Changing a nanobody against a DUF4440 domain-containing protein

The target, a DUF4440 domain-containing protein from Acidobacteriota: MFAQATDSSSEAELRAAMAERMKANVEGDTEKIASSLADEYLQTDIYGYVQDKTAWLNEYFKPPAELIKAGKFRWETFDEKDVRIRAHGDSAVVIGTLDAKGTGARPDRARHTWVADPSASFSGTLRFTRVYIKRNGKWLLAALHNAVPLPPTAAAK

The starting nanobody: QVQLQESGGGLVQAGGSLRLSCAASGRTFSIKLVGWFRQAPGKEREFVAAILTGNGITNYADSVKGRFTISRDNAKNTVYLQMNSLKPEDTAVYYCAADTGFPFVIEYDYWGQGTQVTVSS

The site includes the target's Y47 and Y49, a hydrophobic patch around W75 and F122, the loop bearing R109, and a proline-rich tail. The binder meets it mainly through CDR3. Numbering is sequential along each chain, not an antibody scheme. Every structure and outcome here is computed, and none is measured. Each step changes the working design, the best binder so far.

1. Q: Do I to R at position 31, D to F at 99, F to M at 102 and P to E at 103 help or harm predicted binding? A: They harm it. No reliable pose emerges. In CDR3, D99 loses the carboxylate that hydrogen-bonds to target Y47 and pairs with target R109, a plausible cost, though any of the changes could contribute.

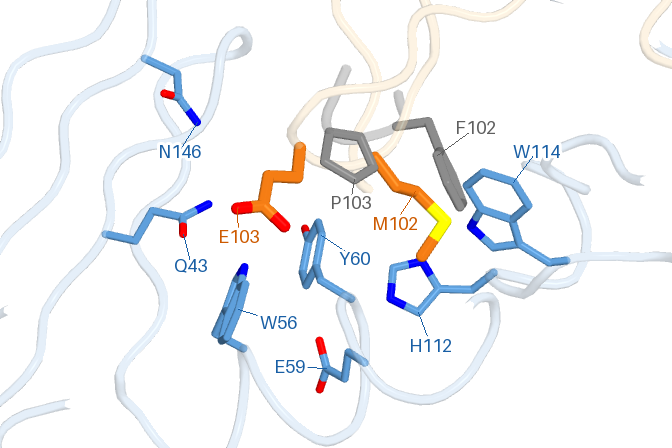
F to M at 102 and P to E at 103 near target Y60, H112 and W114, with old side chains gray, new ones orange and target residues blue. The close-ups each come from a single predicted structure, whose polar contacts are dashed; the text follows the consensus of the predictions, so the two can differ.

2. Q: Would you expect P to G at position 103 to destabilise the complex? A: No, predicted stability stays about the same. Glycine gives up proline's contact with target Y60 and only grazes target I46 and F122. Binder V105 and I106 also shed contacts, while framework F47 gains target T153. The proline seems dispensable, but the working design stays.

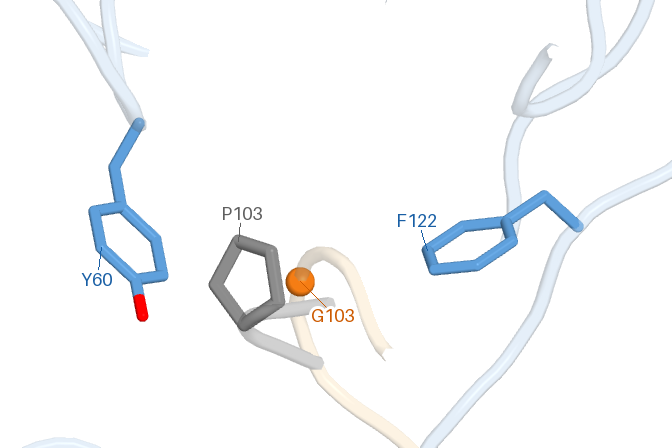
P to G at 103, with target Y60 and F122.

3. Q: How does F to G at position 104 alter recognition of the target? A: Predicted recognition worsens. The phenylalanine rests against target W75, L98, F122 and L126, and without it the model cannot place the binder with confidence. The ring probably anchors CDR3 in this hydrophobic patch.

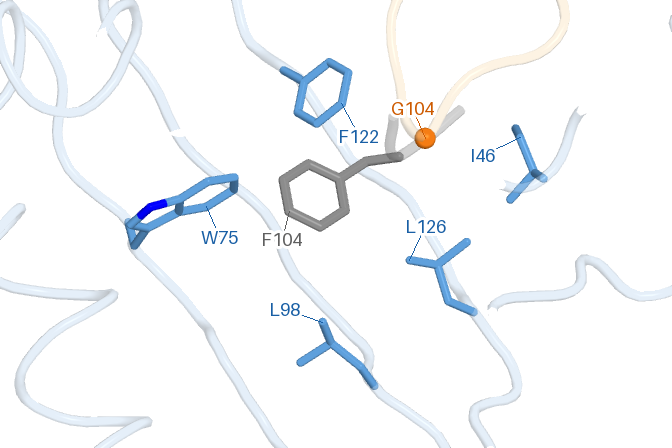
F to G at 104, with target W75, L98, F122 and L126.

4. Q: Before I order K to R at position 32, T to S at 53 and Y to S at 110, do they hurt binding? A: No, they are predicted to be essentially neutral, and are not kept. R32 lies against target Y47 and Y49 as lysine does. S53 still touches target Y49 without the hydrogen bond, and S110 loses only a faint contact.

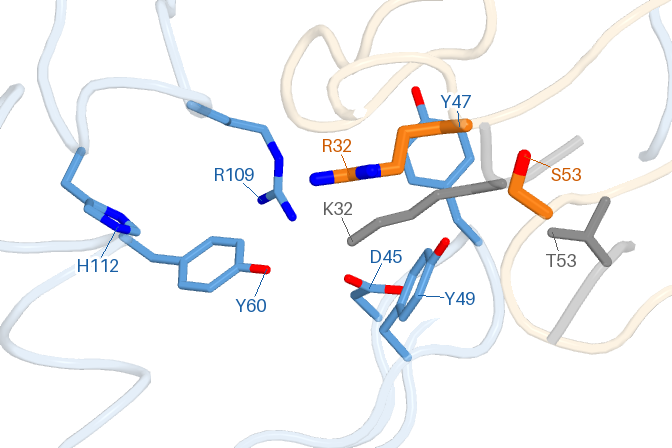
K to R at 32 and T to S at 53, with target Y47 and Y49.

5. Q: Is the variant with D to E at position 99, G to R at 101, F to V at 104 and E to L at 107 an improvement? A: No, predicted binding declines, and the pose is uncertain. Valine may be too small for the patch F104 fills, and R101 could repel target R109, but neither effect is isolated.

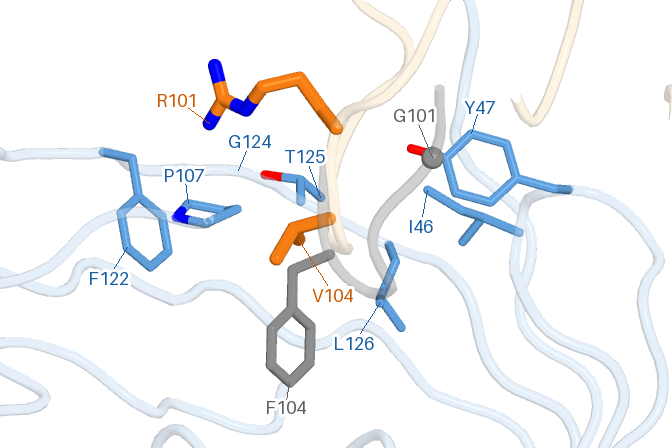
F to V at 104 and G to R at 101, with target Y47, P107, F122 and L126.

6. Q: Where does the variant with P to G at position 103, F to G at 104 and V to T at 105 stand? A: Behind the working design in predicted binding, with no dependable pose. Alone, G103 is tolerated and G104 is harmful, so losing the ring could suffice to explain this.

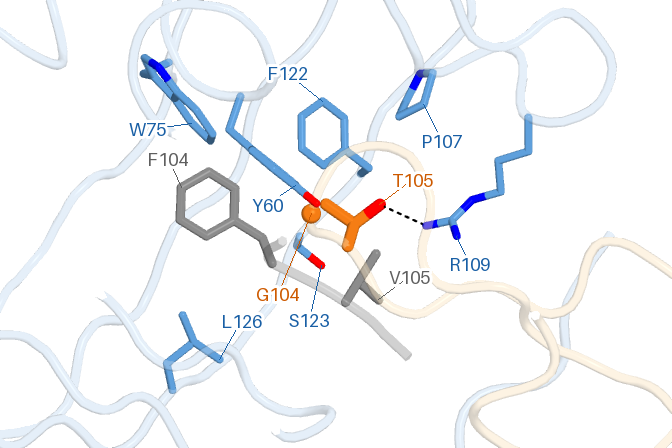
V to T at 105 and F to G at 104, with target W75, F122 and L126.

7. Q: Do G to R at position 54, D to F at 99 and F to Y at 102 help or harm? A: They harm predicted binding, leaving the placement unresolved. As in step 1, phenylalanine cannot supply D99's polar bonds to target Y47 and R109, though the other changes may share the blame.

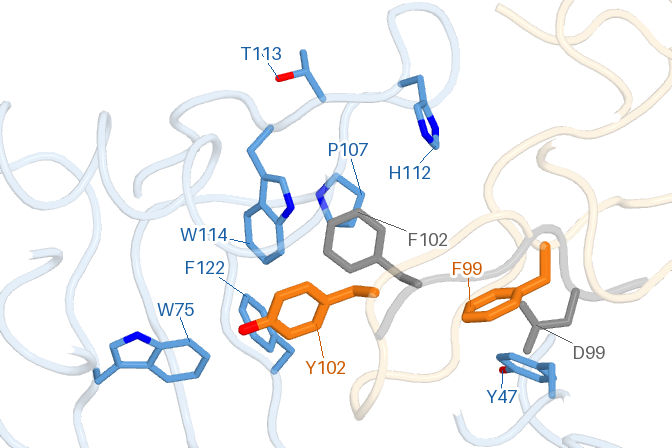
F to Y at 102 and D to F at 99, with target Y47, H112 and W114.

8. Q: Would you expect G to K at position 54, I to R at 57, P to G at 103 and V to F at 105 to destabilise the complex? A: No, it is predicted to be stabilised, and this becomes the working design. V105 touches target F122 and makes backbone hydrogen bonds to target Y47 and R109. F105 instead spreads across target A100 and the strand from F122 to L126. In CDR2, K54 leans on target Y49 in place of a backbone hydrogen bond, while R57 makes no lasting contact. The broader packing may explain the gain, but the changes arrive together.

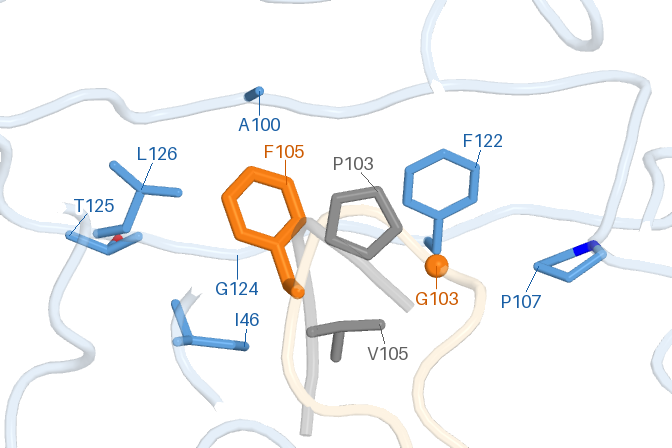
V to F at 105 and P to G at 103, with target A100, F122, G124 and L126.

9. Q: How do K to R at position 32, F to W at 102 and G to L at 103 alter recognition? A: Predicted recognition worsens, and no convincing pose forms. R32 belongs to a neutral set in step 4, so suspicion falls on the added CDR3 bulk, which may crowd the target near H112 and W114.

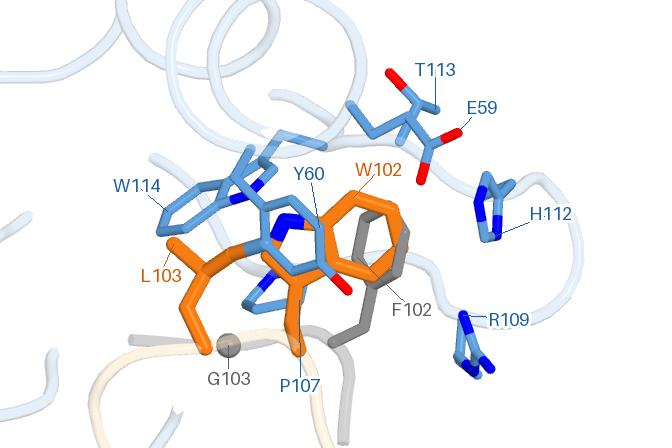
F to W at 102 and G to L at 103, with target P107, H112 and W114.

10. Q: Before I order F to G at position 102, does it hurt binding? A: No, it is predicted to help, and it is carried forward. The ring's contacts with target H112, T113 and W114 give way to light touches on target P107 and W114, while binder G101 gains a backbone hydrogen bond to target R109. Glycine may let the loop settle more favorably.

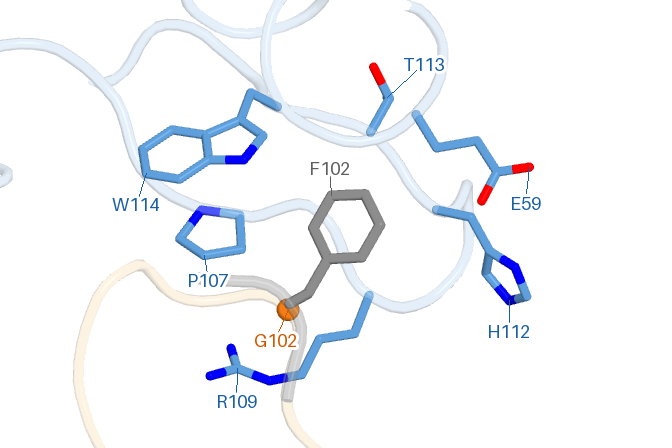
F to G at 102, with target P107, R109, H112 and W114.

11. Q: Is the variant with R to L at position 27, F to L at 104, F to Q at 105 and Y to W at 108 an improvement? A: No, predicted binding is far worse, with no trustworthy pose. Both rings that meet target F122 go at once, a likely cause, and Y108's fit against target P152 may also suffer.

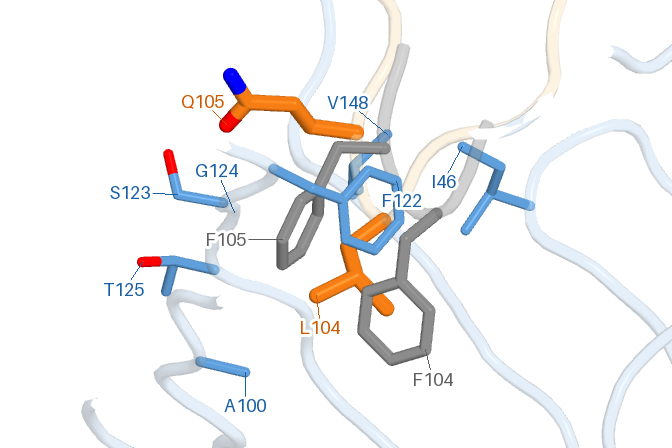
F to Q at 105 and F to L at 104, with target A100, F122 and G124.

12. Q: Where does F to T at position 105 stand against the working design? A: Far behind in predicted binding. The model no longer settles on a pose. Small, polar threonine presumably cannot cover the target strand from F122 to L126 as phenylalanine does.

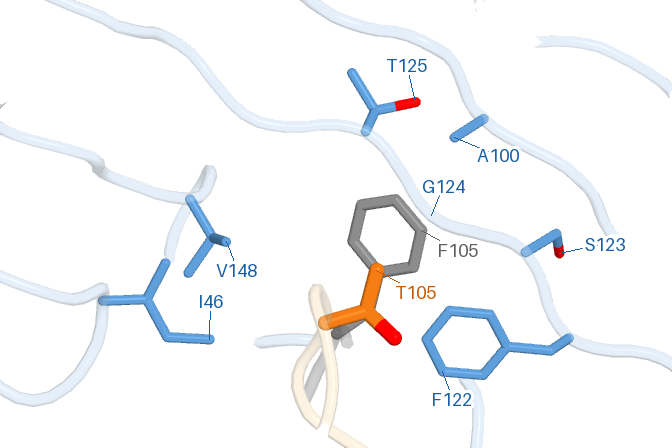
F to T at 105, with target F122, S123, G124 and T125.

13. Q: Does F to W at position 105 help or harm? A: It harms predicted binding. Tryptophan keeps target F122 to G124 and reaches target W75 and A100, but leaves target T125 and L126. Binder F47 also loses target P152. The larger ring seems to fit less well.

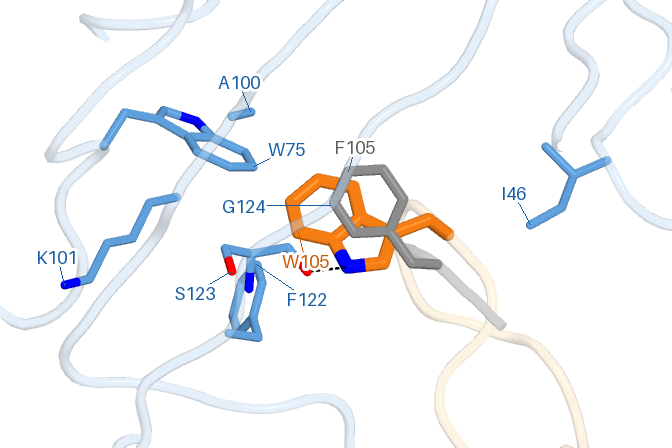
F to W at 105, with target W75, A100, F122 and G124.

14. Q: Would you expect L to I at position 52, D to F at 99, G to N at 101 and G to Y at 102 to destabilise the complex? A: Yes, the predicted loss is large, and the pose is undetermined. D99's hydrogen bond to target Y47 is forfeited, and bulk returns where step 10 removes it. Either could matter.

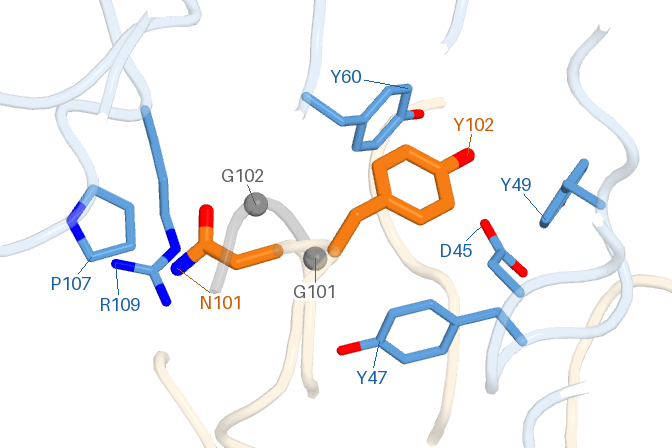
G to Y at 102 and G to N at 101, laid onto the earlier design's pose, with target Y47, P107 and R109.

15. Q: How do K to L at position 54, T to D at 58, T to D at 100 and F to R at 105 alter recognition? A: Predicted recognition worsens sharply, with no credible placement. Arginine puts a charge where the ring covers the target's F122 strand, probably a poor match, though it is not tested alone.

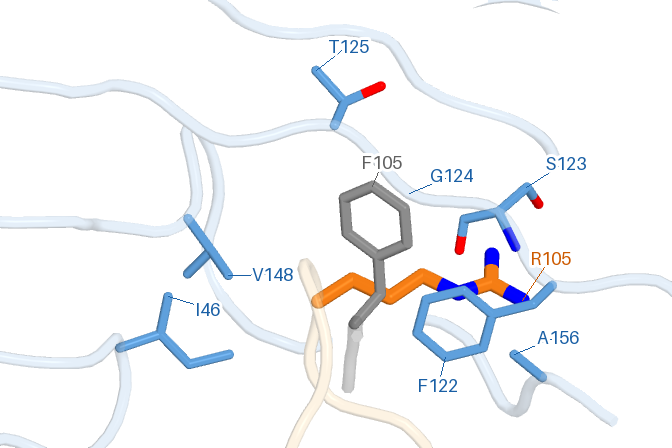
F to R at 105, with target F122, G124 and T125.

16. Q: Before I order T to Y at position 100, does it hurt binding? A: Yes, predicted binding suffers. Threonine only brushes target R109, whereas tyrosine lies against target R109 and A110, and binder L33 gains target Y47. These added contacts do not explain the decline.

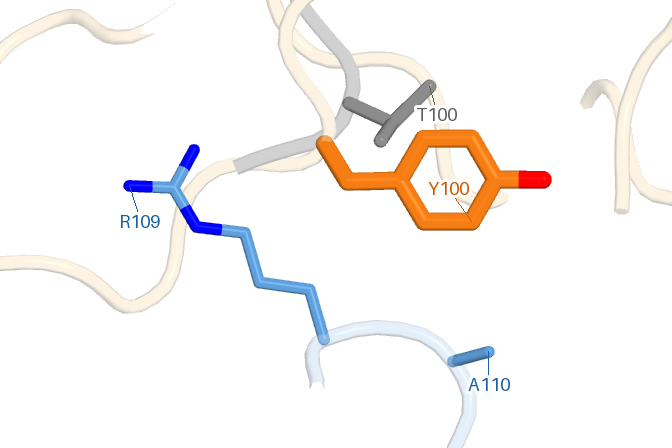
T to Y at 100, with target R109 and A110.

17. Q: Is the variant with L to A at position 33, T to A at 58 and E to D at 107 an improvement? A: Yes, predicted binding improves, and the changes are kept. In CDR1, A33 gives up leucine's contact with target L150, which A58 now grazes. The shorter D107 preserves the salt bridge to target R109. Binder R57 gains a hydrogen bond to the backbone of target V148, and I106 gains target I46. Smaller side chains may let the tail sit better, but no single change can be credited.

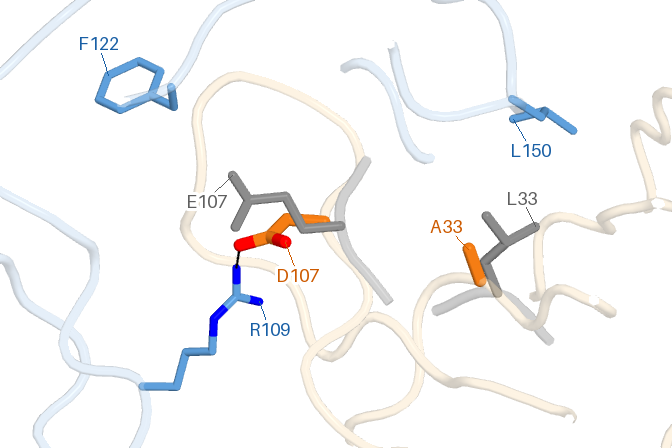
E to D at 107 and L to A at 33, with target R109 and L150.

The best design combines steps 8, 10 and 17. Its predicted binding is far better than the start's, with moderate confidence in the interface.

Its sequence: QVQLQESGGGLVQAGGSLRLSCAASGRTFSIKAVGWFRQAPGKEREFVAAILTKNGRANYADSVKGRFTISRDNAKNTVYLQMNSLKPEDTAVYYCAADTGGGFFIDYDYWGQGTQVTVSS

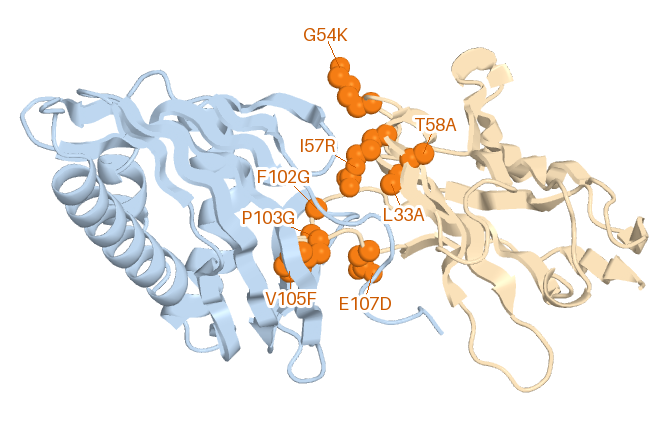
The final complex, with the target pale blue, the binder pale orange and side chains that differ from the start as orange spheres.

For this target, the predictions favor phenylalanine at binder positions 104 and 105, the first against target W75 and F122, the second along the F122 to L126 strand. They favor glycine at 102, and tolerate it at 103. In the final model, acidic D99, D107 and D109 pair with target R109, while binder K32, L52 and K54 cover target Y47 and Y49. Binder F47, R57, I106 and Y108 hold the tail around target L150, though their roles are not tested singly. The predictions argue against glycine at 104, threonine or tryptophan at 105, and tyrosine at 100. Replacing D99 also fares badly each time, but always alongside other changes.